# Swap by swap: a nanobody against IscA

The target is IscA from Propionibacteriales, an iron-binding protein involved in Fe-S cluster assembly. The site is formed mainly by beta strands, with neighbouring loops around them.

Target sequence: MFSQFSQGAILLALTSNAALVIQSLTNSPDLPGSAGLRITALPEDQQSLSLAVAPEPAAGDTVVEEQGARVFLEPSASSMLDQMVLDAEVDAQGSVQFFLGTQSGGPSPSDDGAPA

Starting nanobody sequence: QVQLVESGGGLVQPGGSLRLSCAASGFTFSGYSDTWVRQAPGKGPEWIAVINDGGITLRTDSTKGRFTISRDNAKNTLYLQMTSLKPEDTALYYCAKIDPYDPENYYRGPGTQVTVSS

Predicted starting complex, target first:
């Protein structure tokens, strides 16, 4: 019997900048309105993830939908990205840059050197 | 003054391998992410990969796993290991360091040319 025992789990979060960039990449005339950014994990390397624009989620993907952006997470990637944040920026040359961080570094000693 | 200098490019036959290096100097550690980008003639820049402080990497699917980003923090040097090179990989490859909280704080090198041709 399962009730609601996973409500506290936090899937990948998107910054406002990431959401804007993802919308920009997926709002192409060549893509359907269901398009999103798909993230997959490499089976042999549990620290490596791959990103692609996809027209729709694949079977079994977890869909994260925030601020008008869609991210599709392969099950393995979803597990790796739990409690993480995807950020993005567009540089002066128009190149998209993606960043990955953690939502929480740990509660106790308060992460002395507040990240800066 | 931050300076990034790429090296390791050159002419290589299809199927070959190259390892690009990006040496940084004047760099101030403040949570920067390190990236590789390429630009082929007549095309816009294409992001390849990023590595964060924790060593987790994100990479574009377009290279089909043939390119691996890595970093030696003690030497402040970023690497791109390229294998199974194809003619369509011909491009100027450059590294960049970007502060995600201040995107105007963007540093890139002049790039190193990779040419894949018989």
């Amino acid at each position: 019997m399962f009730s609601q025992f996973s409500q506290g789990a936090i899937l990948l979060a998107l910054t406002s900048n990431a959401a804007l960039v993802i919308q920009s990449l997926t709002n192409s005339p060549d893509l359907p309105g269901s398009a999103g950014l798909r993230i997959t994990a490499l089976p042999e390397d549990q620290q490596s993830l791959s990103l692609a624009v996809a027209p729709e989620p694949a079977a079994g993907d977890t869909v994260v939908e925030e601020q008008g952006a869609r991210v599709f997470l392969e099950p393995s990637a979803s597990s790796m990205l739990d409690q993480m944040v995807l950020d993005a920026e567009v540089d002066a040359q128009g190149s998209v840059q993606f960043f990955l961080g953690t939502q929480s570094g740990g509660p106790s000693p308060s992460d002395d050197g507040a990240p800066a | 003054q931050v300076q990034l200098v790429e090296s390791g490019g050159g002419l290589v036959q299809p199927g070959g391998s190259l390892r690009l290096s990006c040496a940084a100097s004047g760099f101030t550690f403040s949570g920067y992410s390190d990236t590789w980008v390429r630009q082929a003639p007549g095309k816009g820049p294409e992001w390849i990969a990023v590595i964060n402080d924790g060593g987790i990497t994100l990479r574009t699917d377009s290279t089909k796993g043939r390119f691996t980003i890595s970093r030696d923090n003690a030497k402040n040097t970023l690497y791109l290991q390229m294998t199974s090179l194809k003619p369509e990989d011909t491009a100027l490859y450059y590294c960049a360091k970007i502060d995600p909280y201040d995107p105007e704080n963007y540093y890139r090198g002049p790039g190193t040319q990779v040419t894949v041709s018989s």

All structures and changes in binding described here are computed predictions, and none has been checked by experiment. Numbering runs sequentially along each chain and follows no antibody scheme. Every swap is in the binder, and each mutant is made from and compared with the working design, the best one so far.

## Mutant 1

Q: Binder Ser33 rests on target Phe99, binder Arg59 touches target Leu42 and pairs its backbone with target Leu49 and Leu51, and binder Ala96 has no lasting contact. Evaluate Ser33 to Asp, Arg59 to Tyr and Ala96 to Thr together: better binder, worse binder, or equivalent?

A: A better binder, as predicted, and this becomes the working design. Asp33 adds a hydrogen bond to the backbone of target Leu100, Thr96 bonds to target Gln97, and Tyr59 keeps the arginine's contacts. Binder Tyr101 gains a bond to target Thr102, while binder Tyr106 loses one to target Asp91. The added bonds may explain the gain, though no swap can be credited alone.

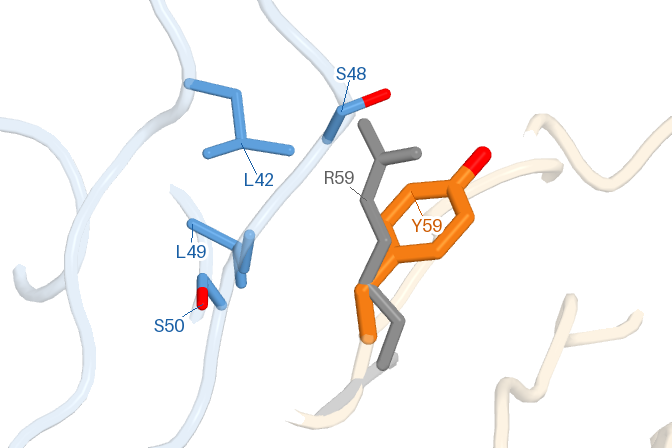
Arg59 to Tyr, with the old side chain gray, the new one orange, and target Leu42, Ser48, Leu49 and Ser50 blue. Each close-up shows one of several predicted models, with close polar atoms joined by dashes; the text goes by what most predictions agree on, which may be fewer bonds.

## Mutant 2

Q: Binder Asn52 only grazes target Met84 and Leu100. Claim: the Asn52 to Phe mutant and the working design bind about equally. True or false?

A: False; the mutant is predicted to bind worse. The ring lies against target Phe98, Phe99 and Leu100, but binder Asp33 loses its hold on the last two. Bulk here seems to displace a useful neighbour.

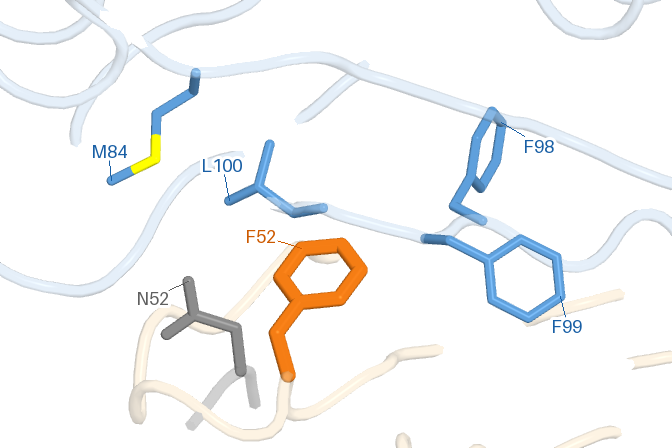
Asn52 to Phe, with target Met84, Phe98, Phe99 and Leu100.

## Mutant 3

Q: Binder Asp33 touches target Phe99 and hydrogen-bonds to the backbone of target Leu100. Would Asp33 to Leu be a gain or a loss for binding?

A: A large predicted loss. The mutant cannot be placed reliably on the target, so its contacts are unknown. Leucine's side chain cannot hydrogen-bond, which may be the cause.

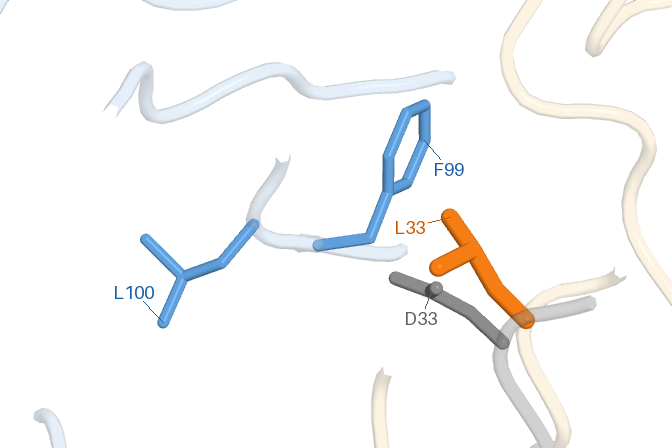
Asp33 to Leu, with target Phe99 and Leu100.

## Mutant 4

Q: Binder Thr57 hydrogen-bonds to target Gln47, Ser48 and Leu49, binder Tyr59 leans on target Leu42, and binder Tyr101 bonds to target Thr102. How do Thr57 to Ala, Tyr59 to Ile and Tyr101 to Ile together change affinity?

A: They are predicted to lower it. Backbone pairing survives at binder positions 57 and 59, but Ala57 lacks the threonine's side-chain bonds, Ile59 misses target Leu42, and Ile101 finds no stable partner. Any of these losses could contribute.

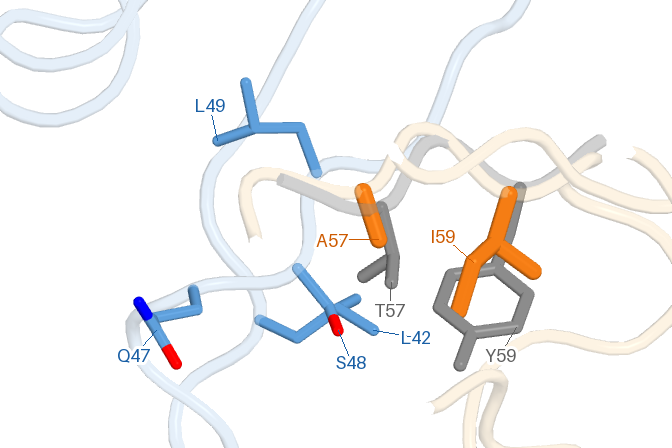
Tyr59 to Ile and Thr57 to Ala, with target Leu42, Gln47, Ser48 and Leu49.

## Mutant 5

Q: Binder Thr35 hydrogen-bonds to target Gln97. What happens to binding in the Thr35 to Asn mutant?

A: Predicted binding stays about put, and Thr35 is kept. Asn35 rests against target Gln97 and bonds instead to the backbone of target Phe98. Other contacts come and go, and the exchanges appear to balance.

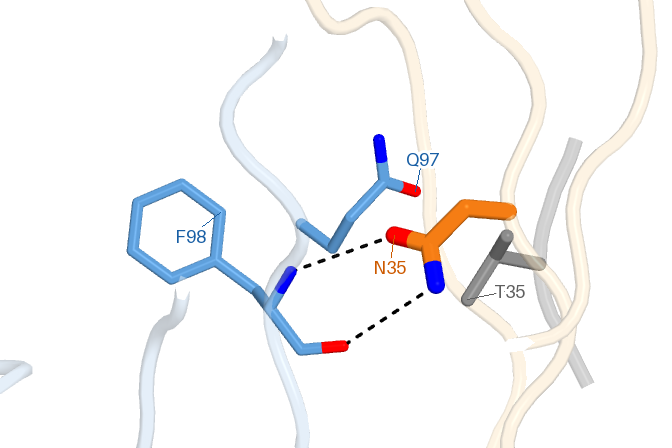
Thr35 to Asn, with target Gln97 and Phe98.

## Mutant 6

Q: Binder Gly55 skims target Gln47, binder Leu58 sits on target Leu49 and Leu51, and binder Tyr101 bonds to target Thr102. If Gly55 to Thr, Leu58 to Tyr and Tyr101 to Phe were adopted, would they be worth keeping?

A: No, predicted binding declines sharply. No trustworthy arrangement of the complex emerges, so contacts cannot explain why. Lost glycine flexibility, crowding at binder position 58 and the missing hydroxyl at 101 are all possibilities.

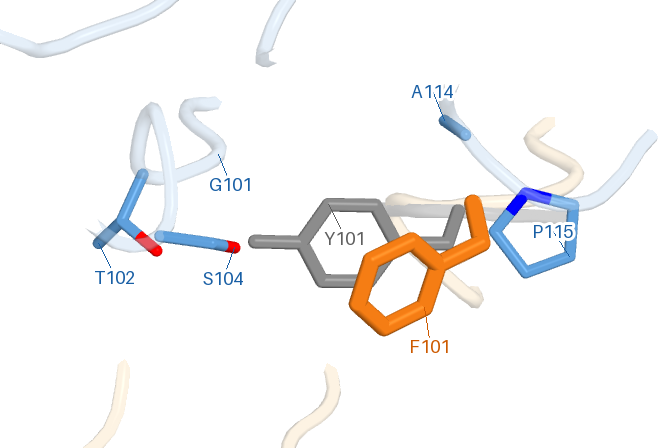
Tyr101 to Phe, laid onto the earlier design's pose, with target Gly101, Thr102 and Ser104.

## Mutant 7

Q: Binder Pro103, in CDR3, lies against target Phe99. Evaluate Pro103 to Asp: better binder, worse binder, or equivalent?

A: A worse binder, by prediction. Asp103 only brushes target Glu89, and binder Tyr101 loses a bond to target Thr102. The swap probably costs nonpolar packing while bringing two negative charges close together.

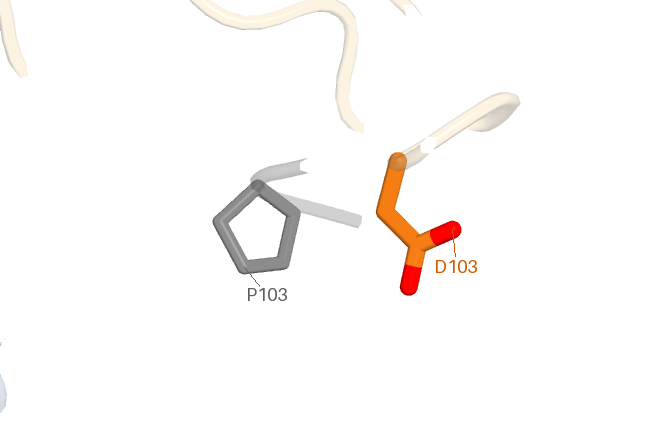
Pro103 to Asp, with the old binder laid onto the new pose and no target residue near enough to draw.

## Mutant 8

Q: Binder Gly55 skims target Gln47, binder Tyr59 leans on target Leu42, and binder Ile98 touches target Gln97 and Phe99. Claim: a mutant with Gly55 to Tyr, Tyr59 to Arg and Ile98 to Gly binds about as well as the working design. True or false?

A: False; it is expected to bind worse. Tyr55 adds little contact, Arg59 keeps its backbone pairing but leaves target Leu42, and Gly98 scarcely reaches target Phe99. Binder Thr35 also loses its bond to target Gln97. Thinner packing is a plausible cause, though the swaps cannot be separated.

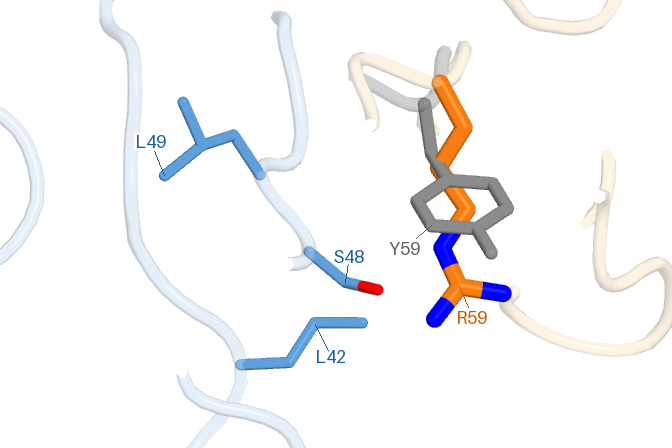
Tyr59 to Arg, with target Leu42, Ser48 and Leu49.

## Mutant 9

Q: Binder Asn52 makes only glancing contact with target Met84 and Leu100. Would Asn52 to Asp be a gain or a loss for binding?

A: A predicted gain, and Asp52 joins the working design. It settles against target Leu100 with no contacts lost elsewhere. Keeping nearly the same size probably spares its neighbours, but the contacts do not show why the charge would help.

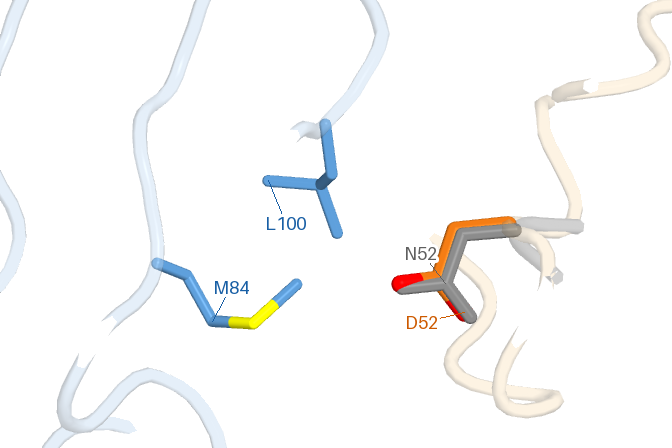
Asn52 to Asp, with target Met84 and Leu100.

## Mutant 10

Q: Binder Thr57 bonds to target Gln47, Ser48 and Leu49, and binder Leu58 nestles among target Leu49, Leu51 and Leu100. How do Thr57 to Phe and Leu58 to Val together change affinity?

A: They lower computed affinity greatly. The nanobody docks differently, with Phe57 pairing its backbone with target Val96 and Phe98, and Val58 touching target Leu51, Phe98 and Leu100. A bulky ring beside a shortened side chain may fit the original strand pairing poorly.

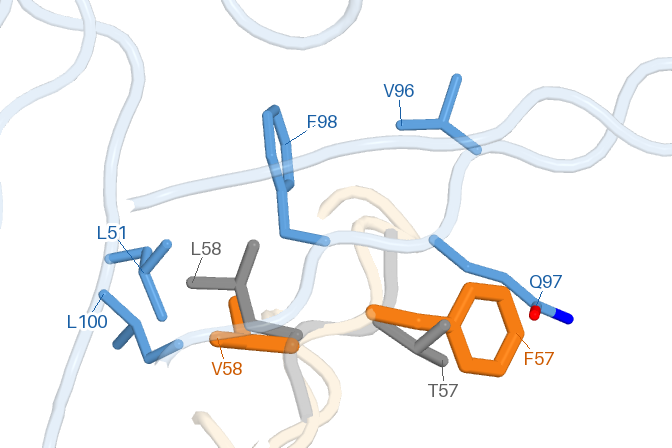
Thr57 to Phe and Leu58 to Val, the old binder laid onto the new pose, with target Leu51, Val96, Gln97, Phe98 and Leu100.

## Mutant 11

Q: Binder Val50 touches target Phe99, and binder Leu58 touches target Leu49, Leu51 and Leu100. What happens to binding with Val50 to Met and Leu58 to Val?

A: It is predicted to go down. Met50 extends to target Leu100, which Val58 no longer reaches, and binder Trp47 loses its contact with target Gln97 and its bond to target Phe98. The longer methionine may disturb its neighbours, or the shorter valine may leave a gap.

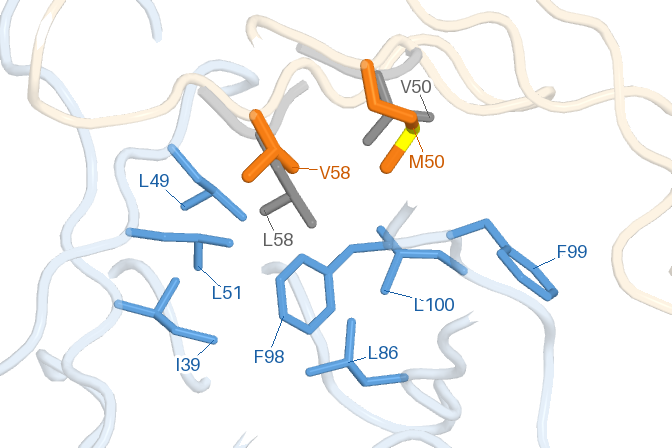
Leu58 to Val and Val50 to Met, with target Leu49, Leu51, Phe98, Phe99 and Leu100.

## Mutant 12

Q: Binder Gly55 skims target Gln47, binder Leu58 sits among three target leucines, and binder Tyr59 leans on target Leu42. If Gly55 to Pro, Leu58 to Ile and Tyr59 to Arg were adopted, would they be worth keeping?

A: No, modelled binding declines steeply. Ile58 keeps the same partners, and Arg59 even adds a salt bridge to target Asp45 and a bond to target Ser48. However, binder Gly54 and Thr57 each lose a bond to target Gln47. Proline may strain the CDR2 turn, although its effect is not isolated.

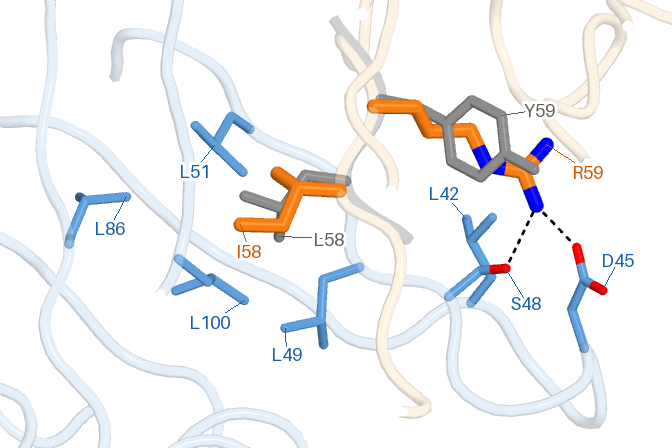
Tyr59 to Arg and Leu58 to Ile, with target Leu42, Asp45, Ser48, Leu49, Leu51 and Leu100.

## Mutant 13

Q: Binder Asp52 rests on target Leu100, while binder Tyr106 touches target Glu89 and Gln97 and, in the current working design, bonds to target Asp91. Evaluate Asp52 to Met with Tyr106 to Gln: better binder, worse binder, or equivalent?

A: A far worse binder, by prediction. The nanobody shifts to another pose, with Met52 on target Leu51 and Gln106 just reaching target Leu42 and Gln46. Added bulk at binder position 52 or loss of the tyrosine ring could each unsettle the original fit.

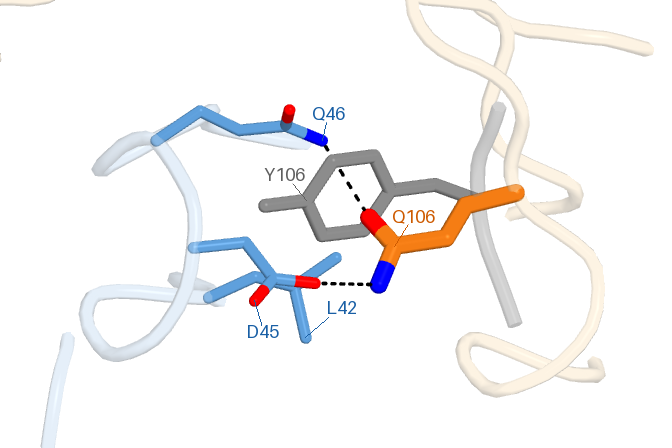
Tyr106 to Gln, the old binder laid onto the new pose, with target Leu42, Asp45 and Gln46.

## Mutant 14

Q: Binder Pro103 lies against target Phe99. Claim: the Pro103 to Tyr mutant and the working design bind about equally. True or false?

A: False; the mutant is predicted to bind much worse. Tyr103 bonds to target Asp87 and touches target Glu89, but it and binder Val50 no longer rest on target Phe99, and binder Ile98 leaves target Gln97. Compact, rigid proline probably holds CDR3 in a shape that suits this surface.

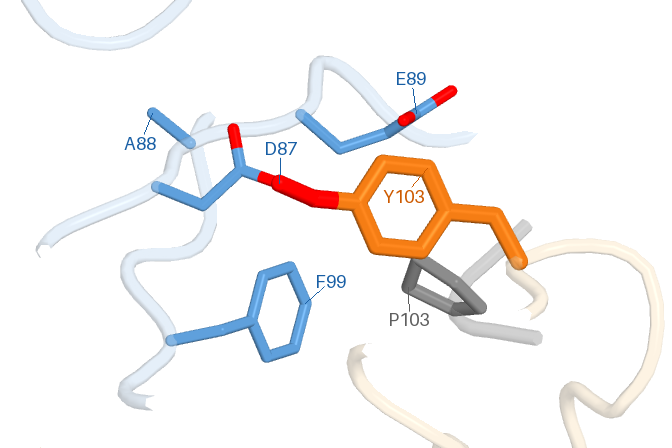
Pro103 to Tyr, with target Asp87, Ala88, Glu89 and Phe99.

## Mutant 15

Q: Binder Thr96 touches and hydrogen-bonds to target Gln97. Would Thr96 to Ile be a gain or a loss for binding?

A: A predicted loss. Ile96 hardly meets target Gln97, which also loses its bond with binder Thr35 and its contact with binder Val37. The glutamine's amide seems to favor a small hydroxyl-bearing partner here.

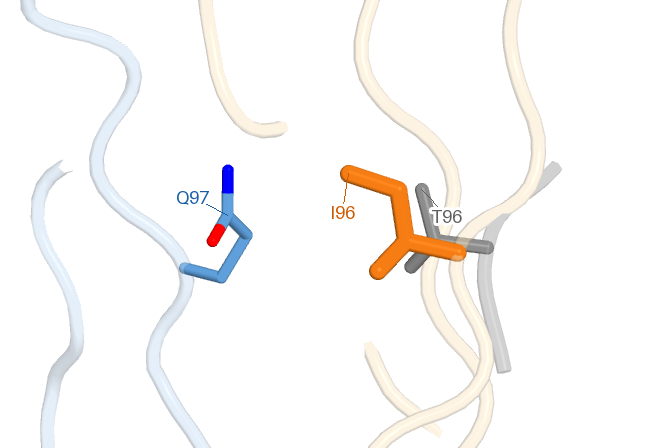
Thr96 to Ile, with target Gln97.

## Mutant 16

Q: Binder Val50 sits against target Phe99. How does Val50 to Glu change affinity?

A: It is expected to lower it greatly. Glu50 still touches target Phe99 and no contact is lost, so contacts alone do not explain the drop. A likely cost is stripping water from a charged group beside a nonpolar ring.

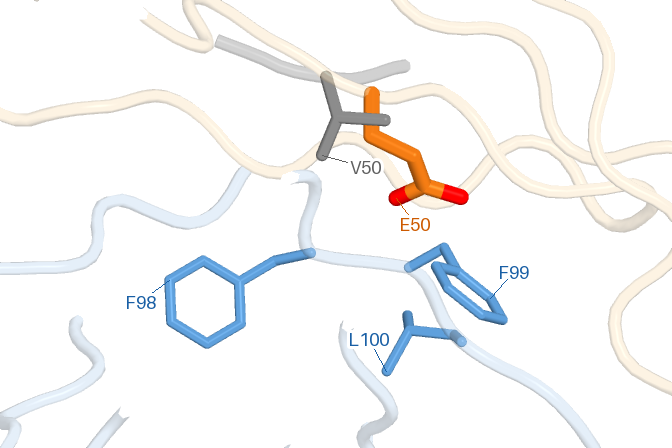
Val50 to Glu, with target Phe98, Phe99 and Leu100.

## Mutant 17

Q: Binder Val50 sits against target Phe99, and binder Thr57 bonds to target Gln47, Ser48 and Leu49. What happens to binding with Val50 to Thr and Thr57 to Ile?

A: Predicted binding goes up, and both swaps enter the working design. Thr50 stays on target Phe99 and adds a bond to the backbone of target Phe98, while binder Trp47 loses its bond there. Ile57 keeps the backbone pairing and rests on target Ser48 without bonding to it. Threonine offers a hydroxyl within valine's shape, and branched isoleucine suits a strand, so either swap could be responsible.

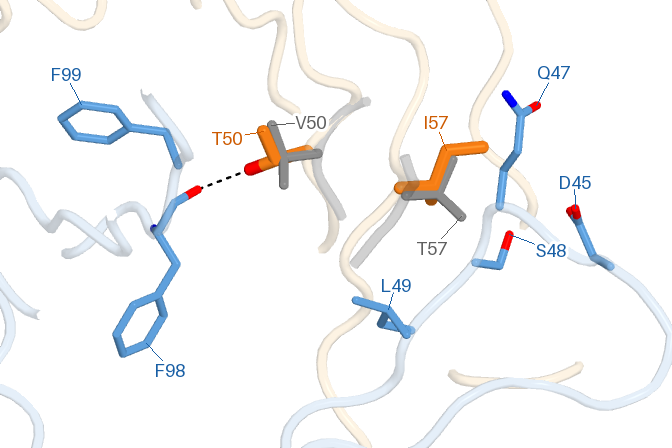
Thr57 to Ile and Val50 to Thr, with target Gln47, Ser48, Leu49, Phe98 and Phe99.

## The resulting design

Mutant 17 is the best overall and is predicted to bind far better than the starting nanobody. It carries Ser33 to Asp, Val50 to Thr, Asn52 to Asp, Thr57 to Ile, Arg59 to Tyr and Ala96 to Thr.

Final sequence: QVQLVESGGGLVQPGGSLRLSCAASGFTFSGYDDTWVRQAPGKGPEWIATIDDGGIILYTDSTKGRFTISRDNAKNTLYLQMTSLKPEDTALYYCTKIDPYDPENYYRGPGTQVTVSS

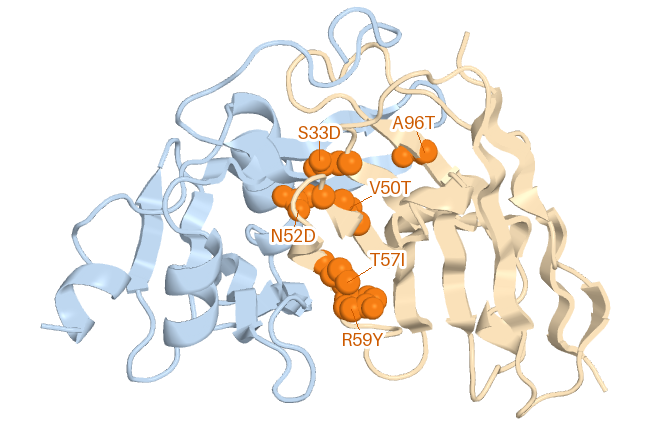
The whole final complex, with the target pale blue, the binder pale orange, and side chains that differ from the start as orange spheres.

## What this target wants from a binder

The predictions favor a binder that pairs with the target like an extra beta strand, with the backbone of binder positions 57, 59 and 61 bonding to target Gln47, Leu49 and Leu51. The favored designs have a branched Ile or Thr at 57, Leu at 58 among the target's leucines, and Tyr at 59 against target Leu42, although these positions were only changed alongside others.

Along target Gln97 to Leu100, the predictions favor small polar side chains within nonpolar packing. Binder Thr35 and Thr96 bond to target Gln97, with Asn tolerated at 35. Binder Asp33 and Thr50 bond to the target's backbone, and binder Asp52 fits against target Leu100. Binder Trp47, Ile98 and Pro103 supply packing, while binder Tyr101 and Tyr106 reach target Thr102 and Asp91.

The single swaps argue against Leu at binder position 33, Ile at 96, a large ring at 52, a negative charge at 50, and replacing Pro103. Every mutant that replaced binder Gly55 or Leu58 also fares worse in prediction, though always with other swaps present. Extra contacts are a poor guide by themselves, and the predictions favor additions that leave the strand pairing and the packing on target Phe99 intact.